Reshaping a minibinder for the PIK1 helical domain

The starting design is an 82-residue minibinder that rests its helices 2, 3 and 4 against the PIK helical domain of PIK1, a phosphatidylinositol 4-kinase from Saccharomyces cerevisiae. All structures and binding outcomes here are computed, not measured.

Target: MHKASSSKKSFDDTIELKKNEQLLKLINSSEFTLHNCVELLCKHSENIGIHYYLCQKLATFPHSELQFYIPQLVQVLVTMETESMALEDLLLRLRAENPHFALLTFWQLQALLTDLSTDPASYGFQVARRVLN

Starting design: MSLKEEIEEIIENFDGNLKEAMLKMRRAYKDYAHRTGNIEEAIEELRRVLEELAEKYSGDPGKKEVLERGRRIVRRVLEMAQ

The two are predicted to dock like this:
Amino acid sequence: MHKASSSKKSFDDTIELKKNEQLLKLINSSEFTLHNCVELLCKHSENIGIHYYLCQKLATFPHSELQFYIPQLVQVLVTMETESMALEDLLLRLRAENPHFALLTFWQLQALLTDLSTDPASYGFQVARRVLN
Amino acid sequence: MSLKEEIEEIIENFDGNLKEAMLKMRRAYKDYAHRTGNIEEAIEELRRVLEELAEKYSGDPGKKEVLERGRRIVRRVLEMAQ
Repeated sequence: MHKASSSKKSFDDTIELKKNEQLLKLINSSEFTLHNCVELLCKHSENIGIHYYLCQKLATFPHSELQFYIPQLVQVLVTMETESMALEDLLLRLRAENPHFALLTFWQLQALLTDLSTDPASYGFQVARRVLN
Repeated sequence: MSLKEEIEEIIENFDGNLKEAMLKMRRAYKDYAHRTGNIEEAIEELRRVLEELAEKYSGDPGKKEVLERGRRIVRRVLEMAQ
């Protein structure tokens, strides 16, 4: 557990666990959409377990729908530090299967490099370089 | 609408904002691919347009940089498809 906040807040941890359980129920519902999935990924990406599960759920949606969310997915990739490789692996798989997806993804990342290159030691720059290679 | 005309307009109006120009070119390609309904032809047309314009603007370092970044992306994508 990182020390960004007190690790002694047992009560807050219990509330967070219940919220996560409610989120998992939502994610597994038959009414869960790709839009919901991307929205939650943008809002709740700080929880590595939820992040991983959302990325696995993303993989179940058709490529023809996923392509419209590439800018948001790339934004999450470069701004939300995580030890999970799930989003990076998903994007790498999709780009290998589909030249159109590869072009849209590479182009988005290259466009962002100008901002990211101001801090080449940053997580975002390093992950962007890794996916571009 | 011609992909070349759209990209040439973006490059002619380039004001030094590399990110903005790149994102406009991405949208131009995406819309063109949708209009034609043929991804292979759209990517090949993009390759041709970028090569032609990179030569045309070879005397303008800023515009050339935008176009060369696009060319490297297309080259990479085409190589991966082989």

Binder residues M22, M25, R26, L46, L50 and I73 surround target W107. Binder Y29 hydrogen-bonds to target H100, K19 forms a salt bridge with target D115, and R76 hydrogen-bonds to the target backbone at L132 and N133. This design is the current lead until a step replaces it, and every change is made in the binder.

1. What does M to V at position 22 do? Result: predicted binding is unchanged, and the change is dropped. On helix 2, valine still touches target W107 and A111, which may be enough, although the Q110 contact and the backbone hydrogen bond to W107 disappear.

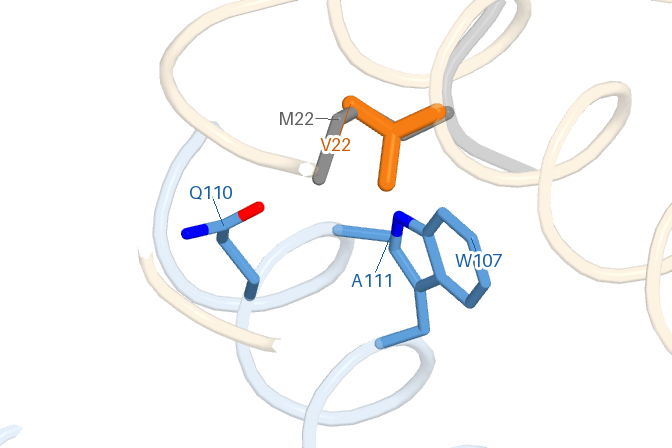
M to V at position 22 beside target W107, Q110 and A111, with the old side chain gray, the new one orange and target residues blue. In every panel, a dashed line is a polar contact in that particular model; some don't hold up in repeat predictions, and the text doesn't count them.

2. What follows from R to Y at position 26, V to A at 66 and L to M at 78? Result: predicted affinity decreases sharply, so the current lead stands. Tyrosine keeps contact with target L104 and W107 but lacks arginine's hydrogen bonds to Q108 and the L104 backbone. Positions 66 and 78 make no lasting target contact, though they could affect how helix 4 packs.

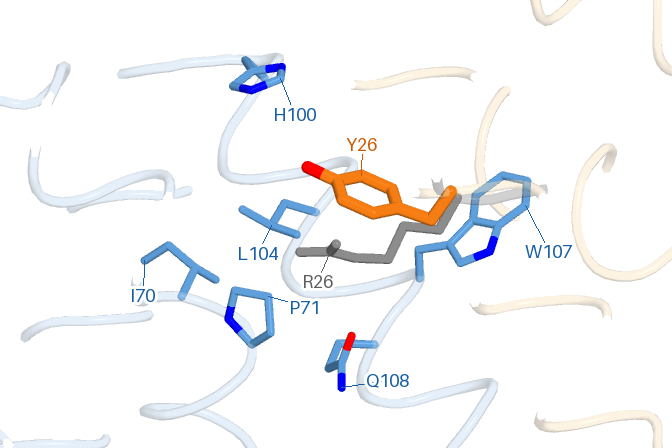
R to Y at position 26, with target L104, W107 and Q108.

3. How do Y to F at position 29 and R to S at 76 fare? Result: the modelled interface deteriorates greatly, and neither is kept. Lacking the hydroxyl, F29 loses the hydrogen bond to target H100 and touches only L103. Serine appears too short to reach the target backbone at L132 and N133. Either loss could be responsible.

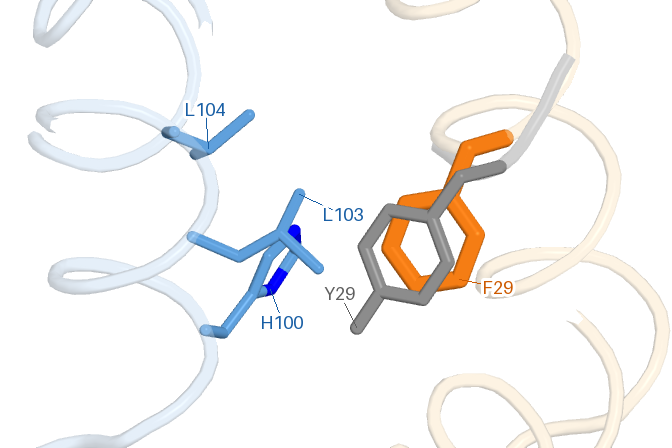
Y to F at position 29, with target H100, L103 and L104.

4. What about M to W at position 80? Result: predicted affinity increases, and W80 enters the current lead. This helix 4 residue keeps its contacts with target R95 and F106 and adds A102, suggesting that the larger ring covers the patch more fully.

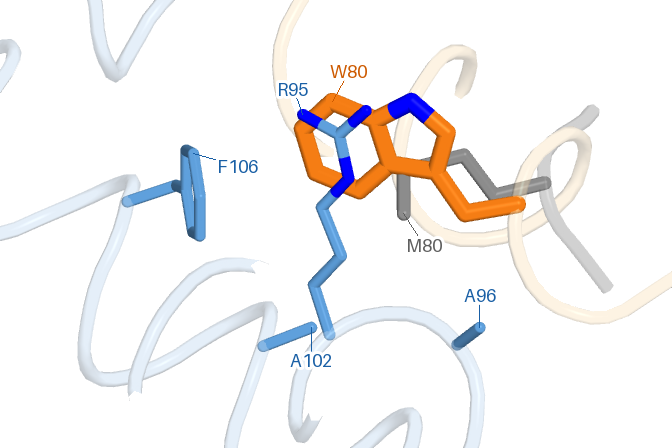
M to W at position 80, with target R95, A102 and F106.

5. What happens with K to H at position 30 and H to Q at 34? Result: the modelled interface improves, and both are carried forward. K30 touches only target L104, and H34 has no stable contact. Their replacements each hydrogen-bond to target Q67 and lie against F68, so the pair probably helps by extending the footprint of helix 2.

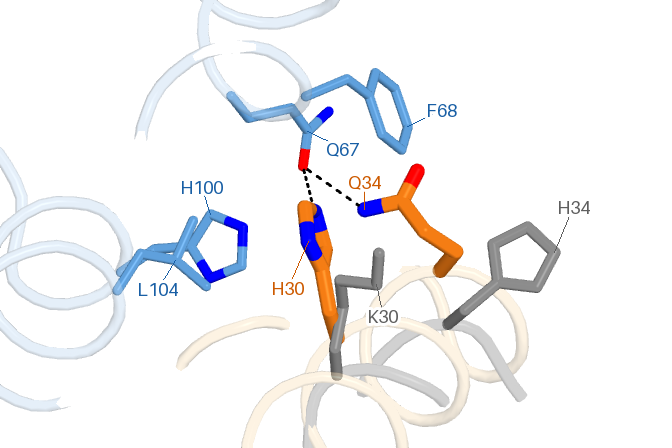
K to H at position 30 and H to Q at 34, with target Q67, F68 and L104.

6. What comes of M to F at position 25, V to W at 74 and R to L at 76? Result: predicted binding is greatly reduced, and all are discarded. F25 stays against target W107 and W74 settles on target L103, but leucine cannot supply arginine's hydrogen bonds to the target backbone. Binder M22 also loses its hold on target W107, perhaps because the new rings crowd that area.

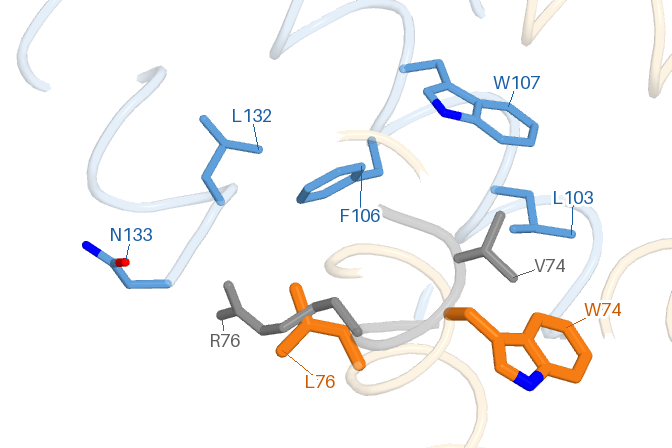
R to L at position 76 and V to W at 74, with target L103, F106, L132 and N133.

7. How does the design respond to K to Q at position 19, M to T at 22 and Q to V at 34? Result: predicted affinity decreases steeply, so none is kept. The salt bridge to target D115 becomes a hydrogen bond, T22 loses the backbone bond to target W107, and V34 cannot hydrogen-bond to target Q67. These losses along helix 2 may add up.

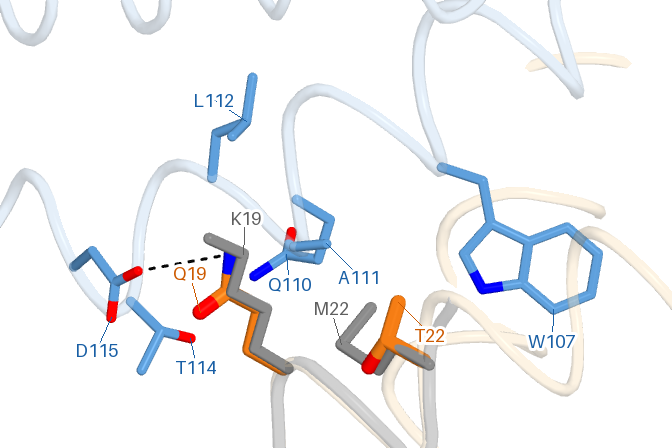
K to Q at position 19 and M to T at 22, with target W107, A111 and D115.

8. What does I to N at position 39 do? Result: predicted binding is essentially unchanged, and I39 stays. Both side chains lie against target H100 from helix 3, so this contact does not seem to require a hydrophobic residue.

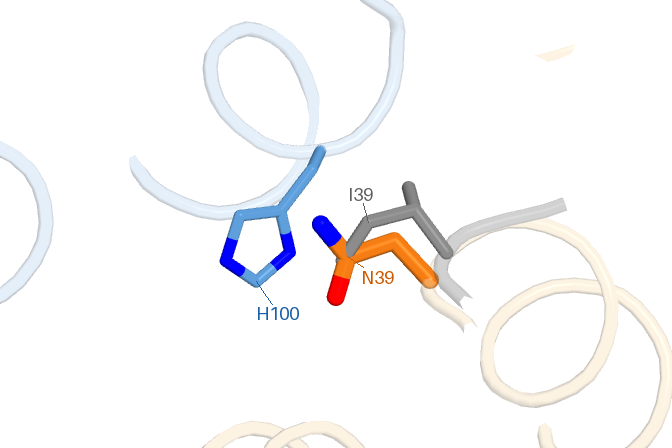
I to N at position 39, with target H100.

9. What about H to R at position 30, Q to H at 34 and W to M at 80? Result: predicted affinity holds about level, and the current lead remains. Both hydrogen bonds to target Q67 go, as does packing against target R95, while R30 still touches target F68. Binder R69 gains a hydrogen bond to target T114, but the contacts do not clearly explain why giving up earlier gains costs so little.

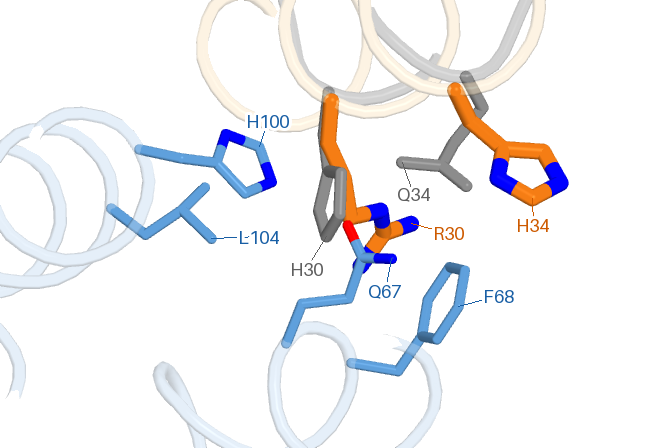
H to R at position 30 and Q to H at 34, with target Q67 and F68.

10. How do L to N at position 23 and I to L at 39 fare? Result: the modelled interface is about as good as before, and neither is adopted. Asparagine only grazes target A111, where leucine rests, and L39 keeps the contact with target H100. Position 23 appears peripheral.

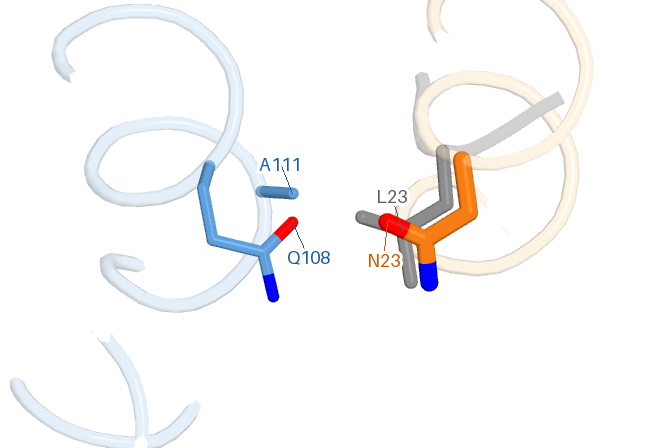
L to N at position 23, with target Q108 and A111.

11. What happens with M to V at position 25? Result: predicted binding is unchanged, so M25 stays. Valine still reaches target W107, suggesting that a smaller hydrophobic side chain suffices here.

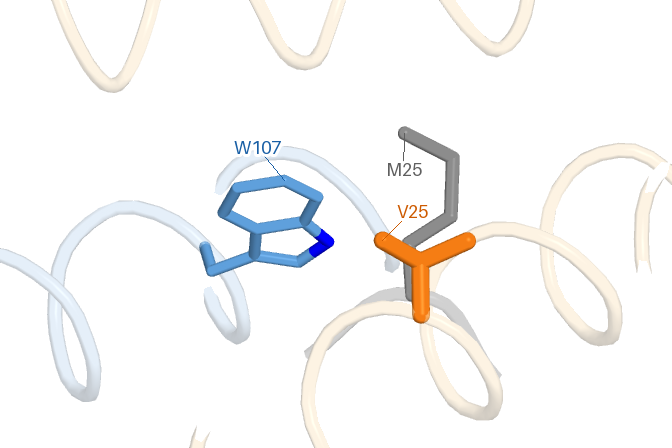
M to V at position 25, with target W107.

12. What follows from Y to L at position 29, Q to M at 34 and I to S at 39? Result: predicted binding is severely reduced, and the set is dropped. The binder cannot be placed reliably, so its new contacts are unknown. Removing the groups that hydrogen-bond to target H100 and Q67 is a plausible cause.

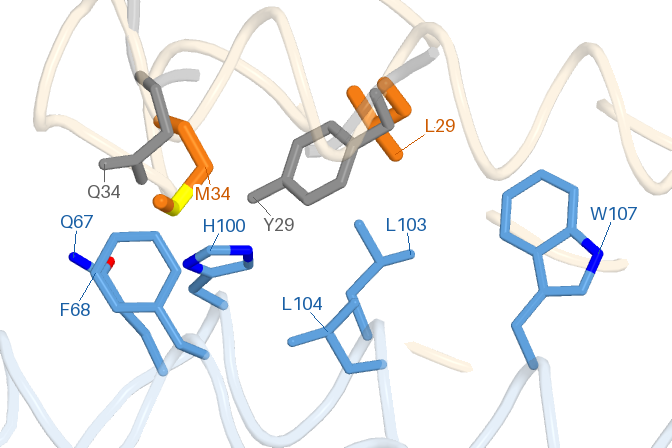
Q to M at position 34 and Y to L at 29, with target Q67, F68, H100 and L103.

13. What does M to Y at position 22 do? Result: predicted affinity decreases slightly, and M22 stays. Tyrosine keeps the backbone hydrogen bond to target W107 and touches Q110 and A111, but no longer packs against the W107 ring. Its rigid bulk may fit less well than methionine or valine.

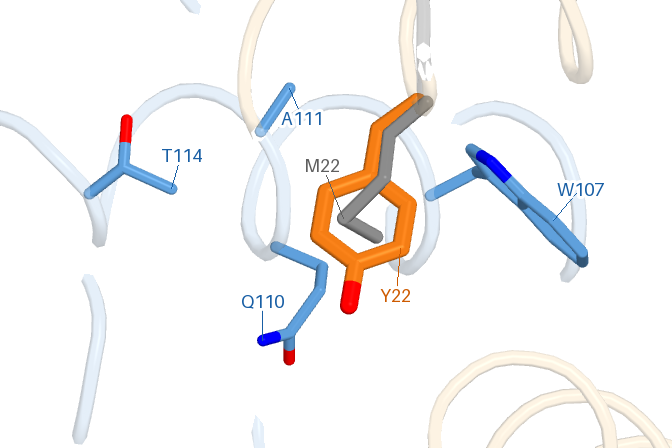
M to Y at position 22, with target W107, Q110 and A111.

14. What comes of R to L at position 26, I to V at 73 and W to M at 80? Result: predicted binding is slightly improved, and all three enter the current lead. Leucine gives up the hydrogen bond to target Q108 but keeps hydrophobic contact with L104 and W107. V73 adds target L103, M80 loses target R95, and binder R69 gains a hydrogen bond to the backbone of target Q110. Smaller side chains may let the helices settle better, though no single change can be credited.

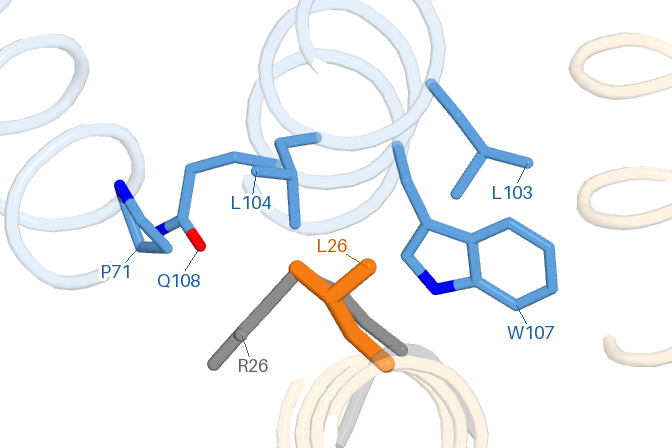
R to L at position 26, with target L104, W107 and Q108.

15. How do L to Y at position 26, Q to E at 34 and I to N at 39 fare? Result: predicted affinity is about the same, and none is adopted. Y26 adds contact with target P71, E34 preserves the hydrogen bond to target Q67, and N39 still meets target H100. Tyrosine is tolerated here, so the loss in step 2 may reflect its accompanying changes or different surroundings.

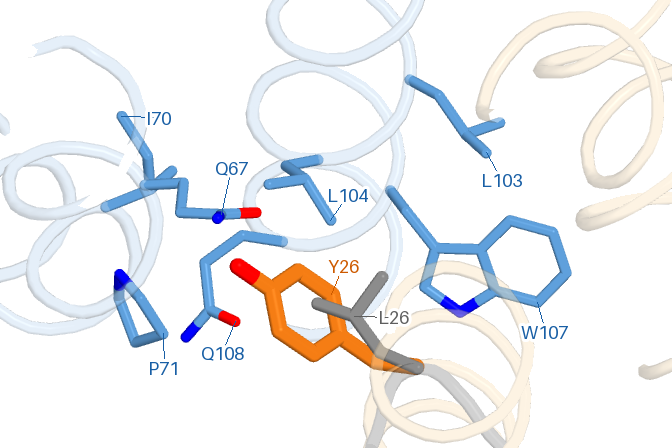
L to Y at position 26, with target P71, L104 and W107.

16. What about L to W at position 26, Y to T at 29 and A to H at 33? Result: the modelled interface deteriorates badly, and all are discarded. No dependable binding arrangement emerges, so contacts cannot explain the loss. Threonine removes the ring that meets target H100 and L103, and the larger residues on either side may crowd the interface.

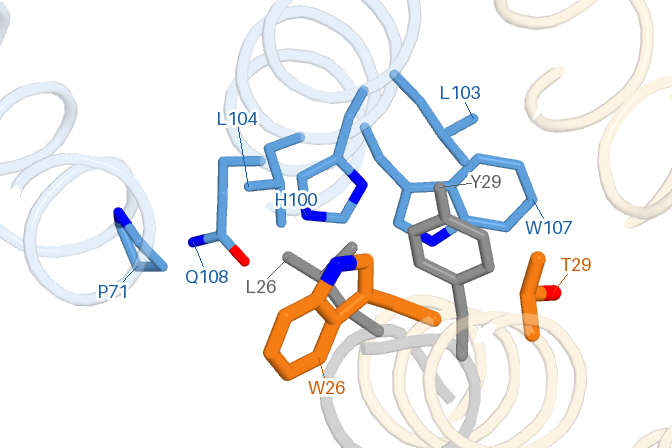
L to W at position 26 and Y to T at 29, with target H100, L103, L104 and W107.

The best design comes from step 14. It differs from the start at L26, H30, Q34 and V73, with greatly improved predicted binding and a confidently modelled interface.

Final design: MSLKEEIEEIIENFDGNLKEAMLKMLRAYHDYAQRTGNIEEAIEELRRVLEELAEKYSGDPGKKEVLERGRRVVRRVLEMAQ

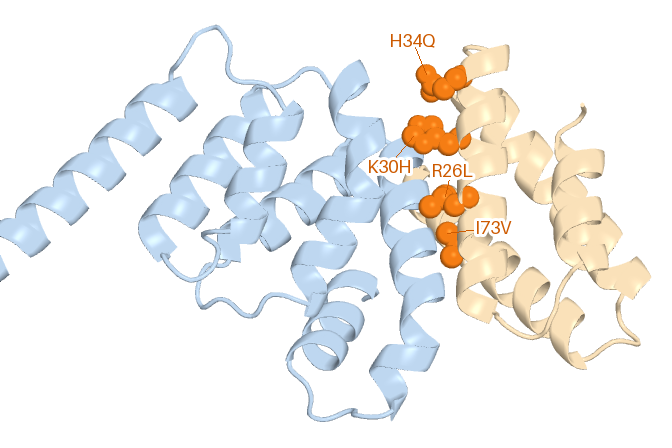
The final complex, with the target pale blue, the binder pale orange and side chains that differ from the start as orange spheres.

The predictions favor hydrophobic cover over target L103, L104, F106 and W107, supplied by binder positions 22, 25, 26, 43, 46, 50, 73, 77 and 80. Medium-sized aliphatic side chains serve well, and position 80 accepts methionine or tryptophan. Around this patch, they favor binder K19 facing target D115, Y29 bonding to target H100, and R76 reaching the target backbone at L132 and N133. Binder H30 and Q34 help as a pair beside target Q67 and F68, although their hydrogen bonds do not appear essential. Positions 23 and 39 tolerate asparagine.

The predictions mildly disfavor tyrosine at binder position 22 and argue more strongly against replacing K19, Y29 or R76. Every step that replaces one of these three sharply reduces predicted binding, but always alongside other changes, so their individual importance remains an inference.